# Tuning a helical minibinder against a bacterial NUDIX protein

A phenylalanine on one of the target's strands marks this site, which takes in neighbouring strands, a helix and several acidic loop residues. The target is a bacterial NUDIX domain-containing protein, possibly one domain of a longer chain, and the binder has 67 residues.

Target sequence: MSTRQYPSRPFVGVGGIVFIDGRVVLVKRRHEPLAGQWSLPGGAIELGETLHEGLRRELREEIGIETSVGPLVELFDRITHDTEGRVRYHYVLADYLCHHLSGELRPGSDAEAVALADPADLSSYAVTKTATAVIRRAVDLAVQGESPGSHRDR

Starting binder: MKKYTLEELQERMANALKQRDSWGKKYNSEEGKNIPEFKRKYKHYMLIYFSLDPQIKAAKREEEAAQ

Predicted structure:
């Protein structure tokens, strides 16, 4: 199969929350599922890759940046059915907080566009509720861990 | 792929820390802790700091390897 549709088993996908200049990187999807929608960059891992290896590869290919992978933010299912009730897409998705190390953002072959969005106001991008929640959680993680010796706000 | 020099990254970091500290004082004050803009600004500069720190570490490692 040349597509991810109607799989014989779930795919494992990875997504990255990358902050640049205080804003989160979003991609406009070129292909299904979610074609035409803004979402986190990422994709399916390939056979033989760890989750981190696959995520670094996808970020390089999709948005042109080198990254290191930080903590897991959320692990969840994405299951899509067709009009006849058959499973059209089935992913287990692992979204990680990532660090931008180098490279300038540019859309890759699988992305129609790339944007830097204010994580406090994602409304103009119409991202999913799940993506919004993951981004919000990633902000909290990034803020919590950055100042050695600082008082943490709980 | 463009690289920022270590000096450029350190200047950006110094500004981000200065802004974080300024907004942090406002956010931590009794009158300011419930003002959403102060919290938003504090988080904004925390995220800038978050992204600069690993770039600075990578740039320092690169300079050491070139010696």
């Amino acid at each position: 199969m040349s597509t991810r549709q109607y799989p014989s088993r779930p795919f494992v996908g990875v997504g990255g929350i990358v902050f640049i200049d205080g804003r989160v990187v979003l991609v406009k999807r070129r292909h299904e599922p979610l074609a035409g929608q803004w979402s986190l960059p990422g994709g399916a891992i390939e056979l033989g890759e760890t989750l981190h290896e696959g995520l670094r590869r996808e970020l390089r290919e999709e948005i042109g940046i080198e990254t290191s992978v930080g903590p897991l933010v959320e692990l969840f299912d994405r299951i899509t059915h067709d009009t006849e009730g058959r499973v059209r897409y089935h992913y287990v998705l692992a979204d990680y907080l990532c660090h931008h190390l180098s490279g300038e953002l540019r859309p890759g072959s699988d992305a129609e566009a790339v944007a830097l969005a204010d994580p406090a106001d994602l409304s103009s991008y119409a991202v999913t509720k799940t993506a919004t929640a993951v981004i919000r959680r990633a902000v909290d993680l990034a803020v919590q861990g950055e100042s050695p010796g600082s008082h943490r706000d709980r | 792929m463009k690289k920022y020099t270590l000096e450029e990254l350190q200047e950006r970091m110094a500004n981000a820390l200065k802004q974080r500290d300024s907004w942090g004082k406002k956010y931590n004050s009794e009158e300011g802790k419930n003002i959403p803009e102060f919290k938003r600004k504090y988080k904004h500069y925390m995220l800038i700091y978050f992204s600069l720190d690993p770039q600075i570490k990578a740039a320092k490692r690169e300079e050491e390897a070139a010696q």

All structures and binding outcomes here are predictions, with no experimental measurements behind them. The starting binder meets the target mainly through its second helix, which holds every position mutated below. Each mutant is made from the running best and compared with it.

## F50L

Binder F50 rests against target F19, L97, H99 and A142. With leucine in its place, the complex is predicted to form far less readily. No reliable binding arrangement emerges. Leucine is hydrophobic too, but it may lack the breadth to span these four residues.

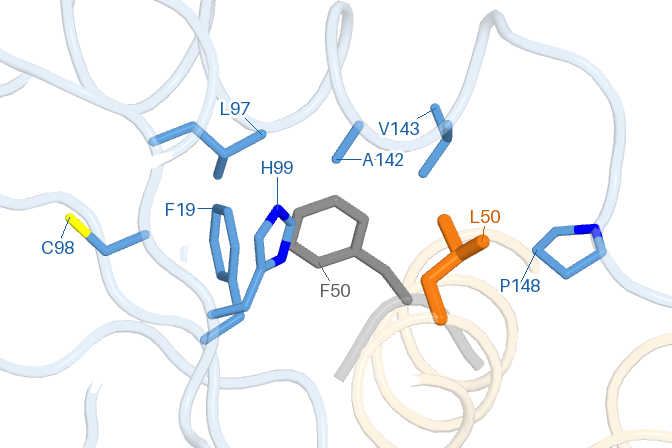
F50L near target F19, L97, H99 and A142, with the old side chain gray, the new one orange and target residues blue. Each close-up shows one of several predicted models, with close polar atoms joined by dashes; the text follows the consensus of the predictions, so the two can differ.

## F50G

Glycine removes the binder side chain that covers target F19, L97, H99 and A142. This probably leaves the binder holding the target far less tightly. The model cannot place it with confidence, plausibly because glycine both vacates the patch and weakens the helix.

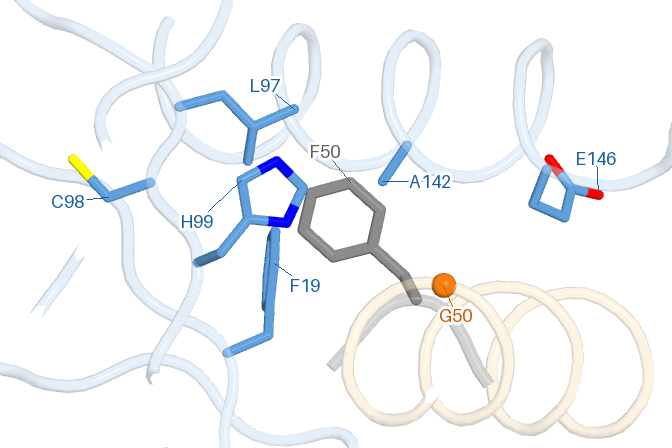
F50G, laid onto the earlier pose, near target F19, L97, H99 and A142.

## L47F

Binder L47 sits against target F19, G22 and V139. Carrying L47F, the binder is predicted to bind far worse than the running best. Its position on the target becomes uncertain. A rigid ring may be too bulky this close to the backbone at G22.

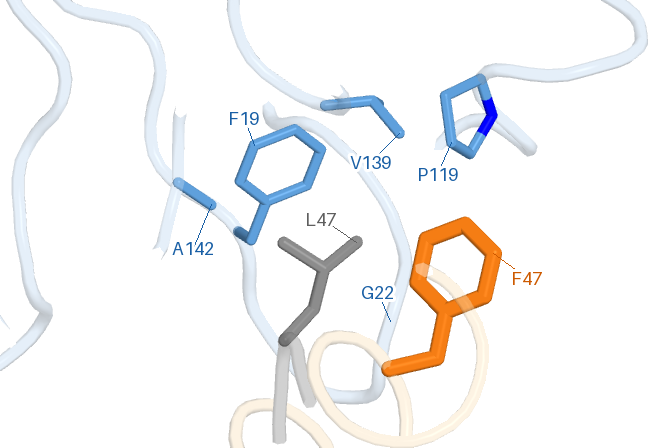
L47F near target F19, G22 and V139.

## L47N

Asparagine offers target F19, G22 and V139 a polar group of roughly the size of the binder's leucine. Our model estimates that L47N greatly diminishes binding. There is no dependable pose to inspect, but burying an amide against this largely nonpolar surface is likely to be costly.

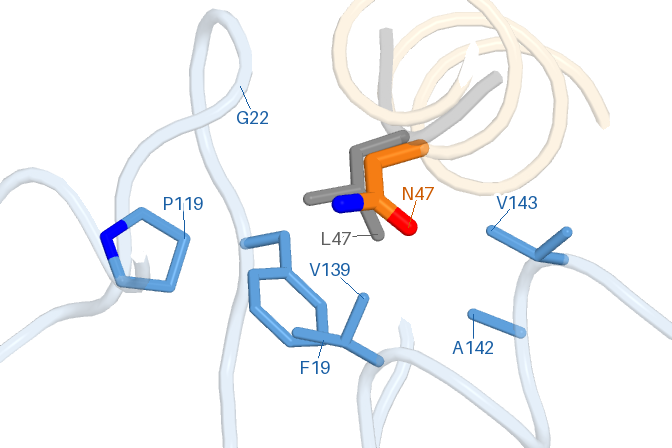
L47N, laid onto the earlier pose, near target F19, G22 and V139.

## Y49F

Binder Y49 lies against target E146 and hydrogen-bonds to its backbone. In simulations, the Y49F variant binds far less favorably than the running best. It finds no convincing pose. Only the hydroxyl is removed, which suggests that a polar group matters here.

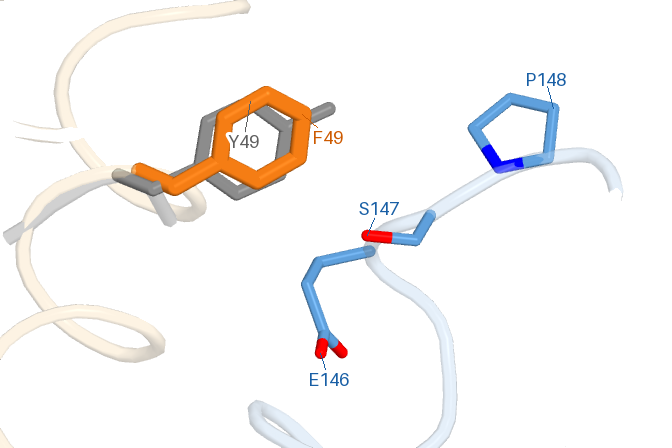
Y49F, laid onto the earlier pose, near target E146, S147 and P148.

## S51H

Binder S51 only grazes target F19, D21 and H100. With S51H, the binder is expected to engage the target far less readily. The complex is too uncertain to yield contacts. Serine may occupy a gap too narrow for a ring.

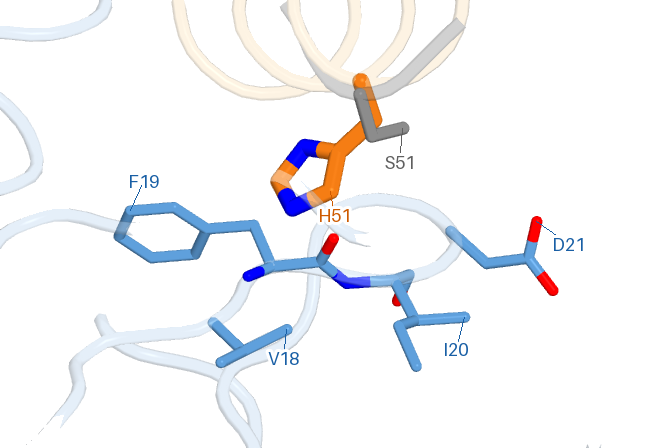
S51H, laid onto the earlier pose, near target F19, I20 and D21.

## K43Y

Binder K43 forms a salt bridge with target D140 and leans on V143. If it becomes tyrosine, the complex is predicted to form more readily. Y43 gives up the salt bridge but covers both V139 and V143, while binder R12 gains a salt bridge with target D21. Covering the two valines may be worth more than the original charge pair. K43Y is carried forward.

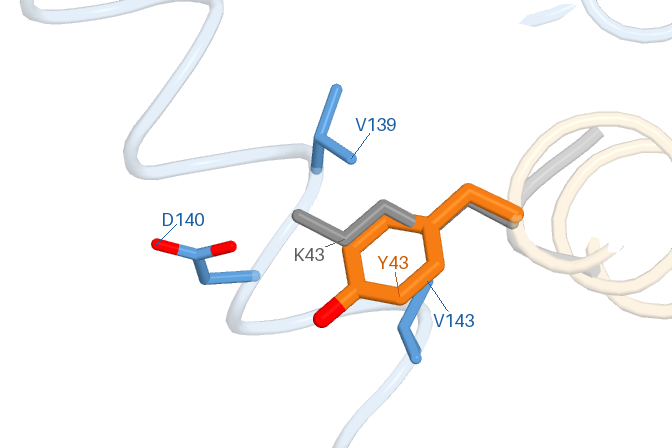
K43Y near target V139, D140 and V143.

## Q55F

Binder Q55 lies along target H100 and L101. Q55F probably leaves the binder attached far less tightly. No trustworthy pose results, so the cause is unclear, though this stretch of strand may need a slimmer, polar partner.

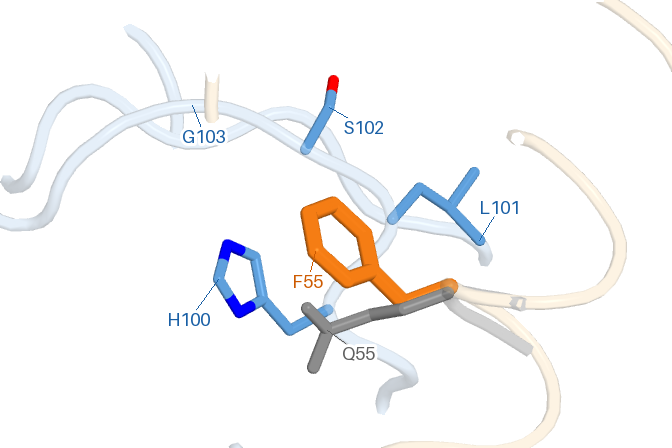
Q55F, laid onto the earlier pose, near target H100 and L101.

## Y49Q

In the running best, binder Y49 still rests on target E146, though without its earlier hydrogen bond. Carrying Y49Q, the binder is predicted to bind better. Q49 both touches E146 and hydrogen-bonds to it. Binder R20 now bonds to the E146 backbone and contacts P148, binder L47 reaches target V143, and the R12 salt bridge disappears.

Together with Y49F, this suggests that the position needs a hydrogen-bonding group more than a ring. Y49Q joins K43Y in the running best.

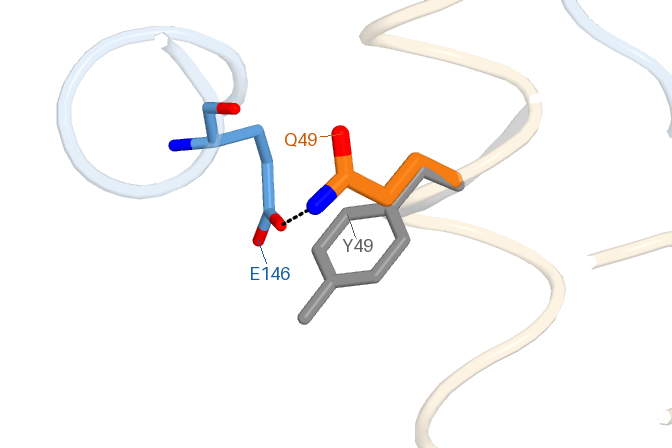
Y49Q beside target E146.

## A58L

Binder A58 has no lasting contact with the target. Our model estimates that A58L boosts binding. L58 only brushes target L101, but binder Q55 gains hydrogen bonds to H100, including its backbone, while binder M1 leaves target E104. The benefit may be indirect, with leucine helping to seat this end of the helix. A58L is kept.

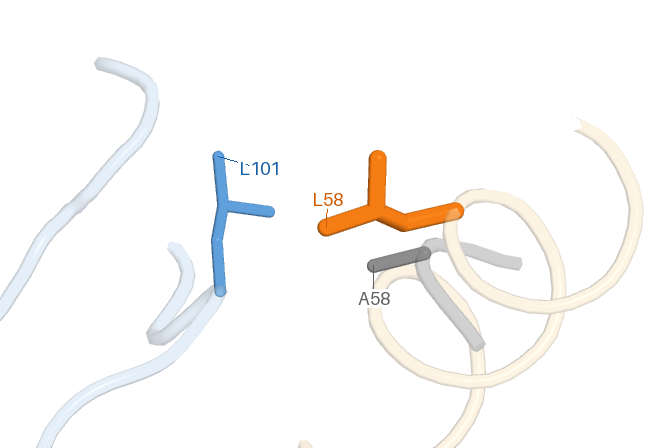
A58L beside target L101.

## F50I

Binder F50 still spans target F19, L97, H99 and A142. In simulations, the F50I variant binds far less favorably than the running best. I50 touches A142 and E146 but loses all three strand residues. Binder R20 loses target E146 and P148, binder M46 loses S147, and binder D53 comes close to the similarly charged E146. A shorter, branched side chain apparently cannot reach the strands, and the surrounding interface suffers.

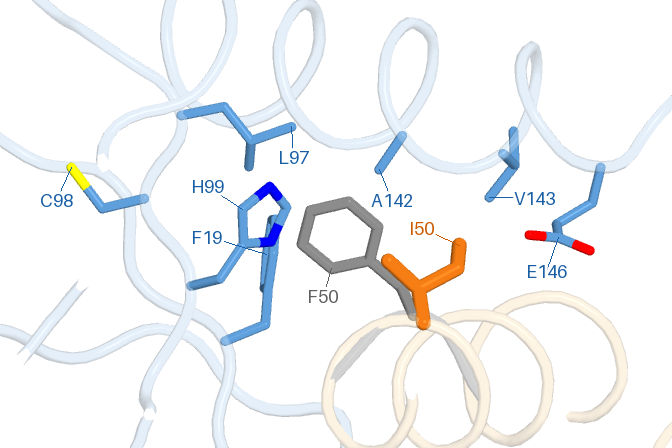
F50I near target F19, L97, H99, A142 and E146.

## L58M

Binder L58 makes only glancing contact with target L101. With L58M, the binder is expected to bind about as readily as before. M58 sits more fully against L101, yet brings no clear gain, suggesting that either hydrophobic side chain serves at this edge. Leucine stays.

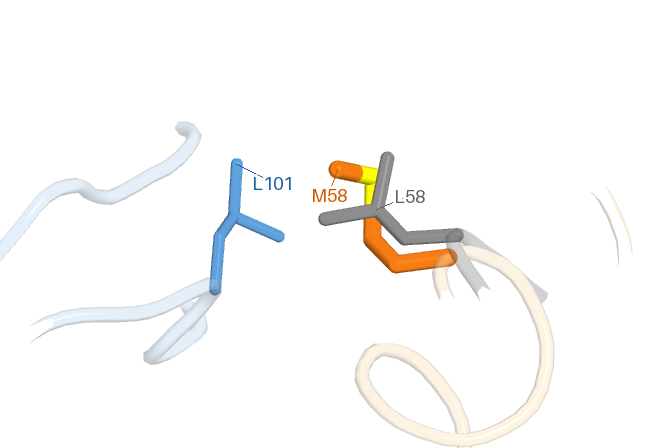
L58M beside target L101.

## F50V

Valine replaces the binder ring that bridges target F19, L97, H99 and A142. With this mutation, the complex is predicted to form far less readily. V50 retains only A142, and binder R20 and M46 lose the same contacts as with isoleucine. All four replacements point to a need for phenylalanine's reach and flat face.

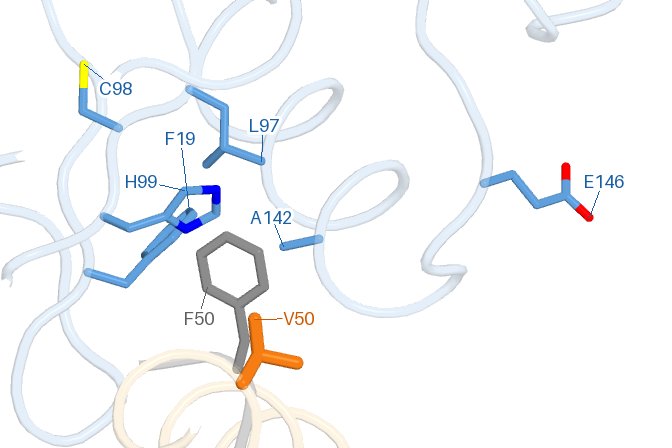
F50V near target F19, L97, H99 and A142.

## L47V

Binder L47 now contacts target F19, G22, V139 and V143. L47V probably leaves the binder holding the target less tightly. V47 keeps F19 and G22 but loses both target valines, so it seems too short to reach the target helix.

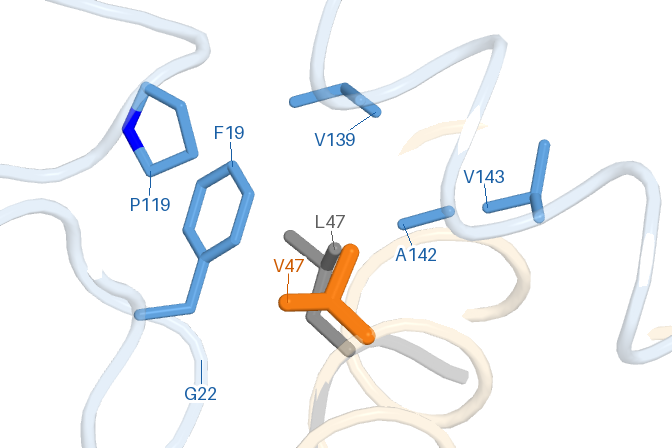
L47V near target F19, G22, V139 and V143.

## L47M

Methionine puts a longer, unbranched chain where binder L47 meets target F19, G22, V139 and V143. Carrying L47M, the binder is predicted to bind far worse than the running best. M47 keeps all four partners and adds A142, and binder M1 regains target E104. However, binder H44 loses target G22, binder M46 loses E146, and binder R20 loses its bond to the E146 backbone.

The extra length may displace neighbouring contacts. Across the mutants at this position, shape appears to matter as well as hydrophobicity.

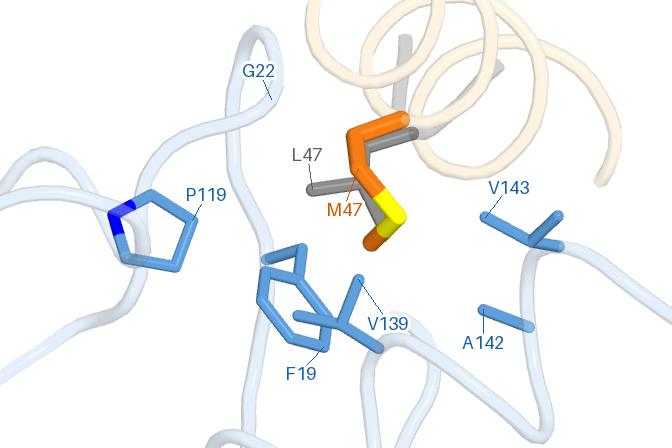
L47M near target F19, G22, V139, A142 and V143.

## Y42M

Binder Y42 lightly touches target S147 and P148. Our model estimates that Y42M leaves binding about the same. M42 makes no persistent target contact, so the tyrosine probably contributes little to the interface. The mutation is not kept.

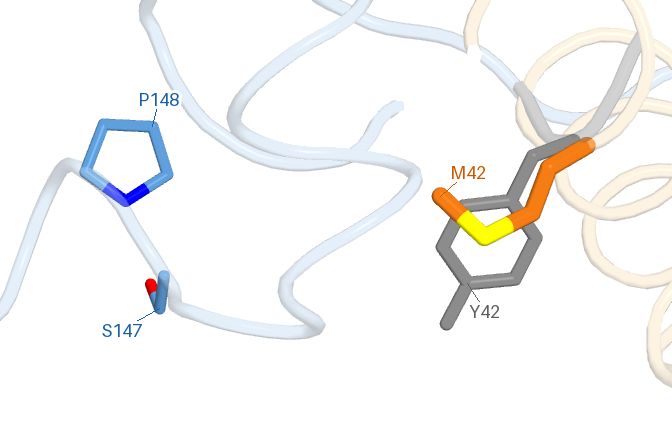
Y42M near target S147 and P148.

## The final design: K43Y/Y49Q/A58L

The best design overall carries K43Y/Y49Q/A58L. It is predicted to bind far better than the starting design, and its interface is modelled with confidence.

Final binder: MKKYTLEELQERMANALKQRDSWGKKYNSEEGKNIPEFKRKYYHYMLIQFSLDPQIKLAKREEEAAQ

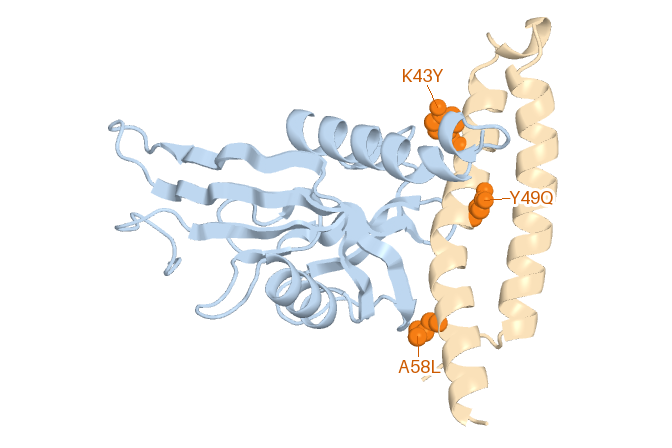
The whole final complex, with the target pale blue, the binder pale orange and the side chains of K43Y/Y49Q/A58L as orange spheres.

## What this target wants from a binder

The predictions favor a helix with a closely fitted hydrophobic center. Binder position 50 wants phenylalanine across target F19, L97, H99 and A142, and position 47 wants leucine between F19, G22, V139 and V143. Tyrosine at 43 extends the cover over those valines and is preferred to a lysine paired with D140.

Around this center, the predictions favor polar partners: glutamine at binder 49 for target E146, supported by binder R20, and glutamine at 55 for target H100. Binder R40 keeps its salt bridge with target D118, though it is untested by mutation. Position 58 takes leucine or methionine near target L101, and position 42 tolerates losing its ring.

The changes to avoid, on these predictions, are smaller side chains at 50, departures from leucine's shape and nonpolar character at 47, histidine in place of the small serine at 51, and phenylalanine at 49 or 55. An added contact is no sure gain, especially when neighbouring residues lose theirs.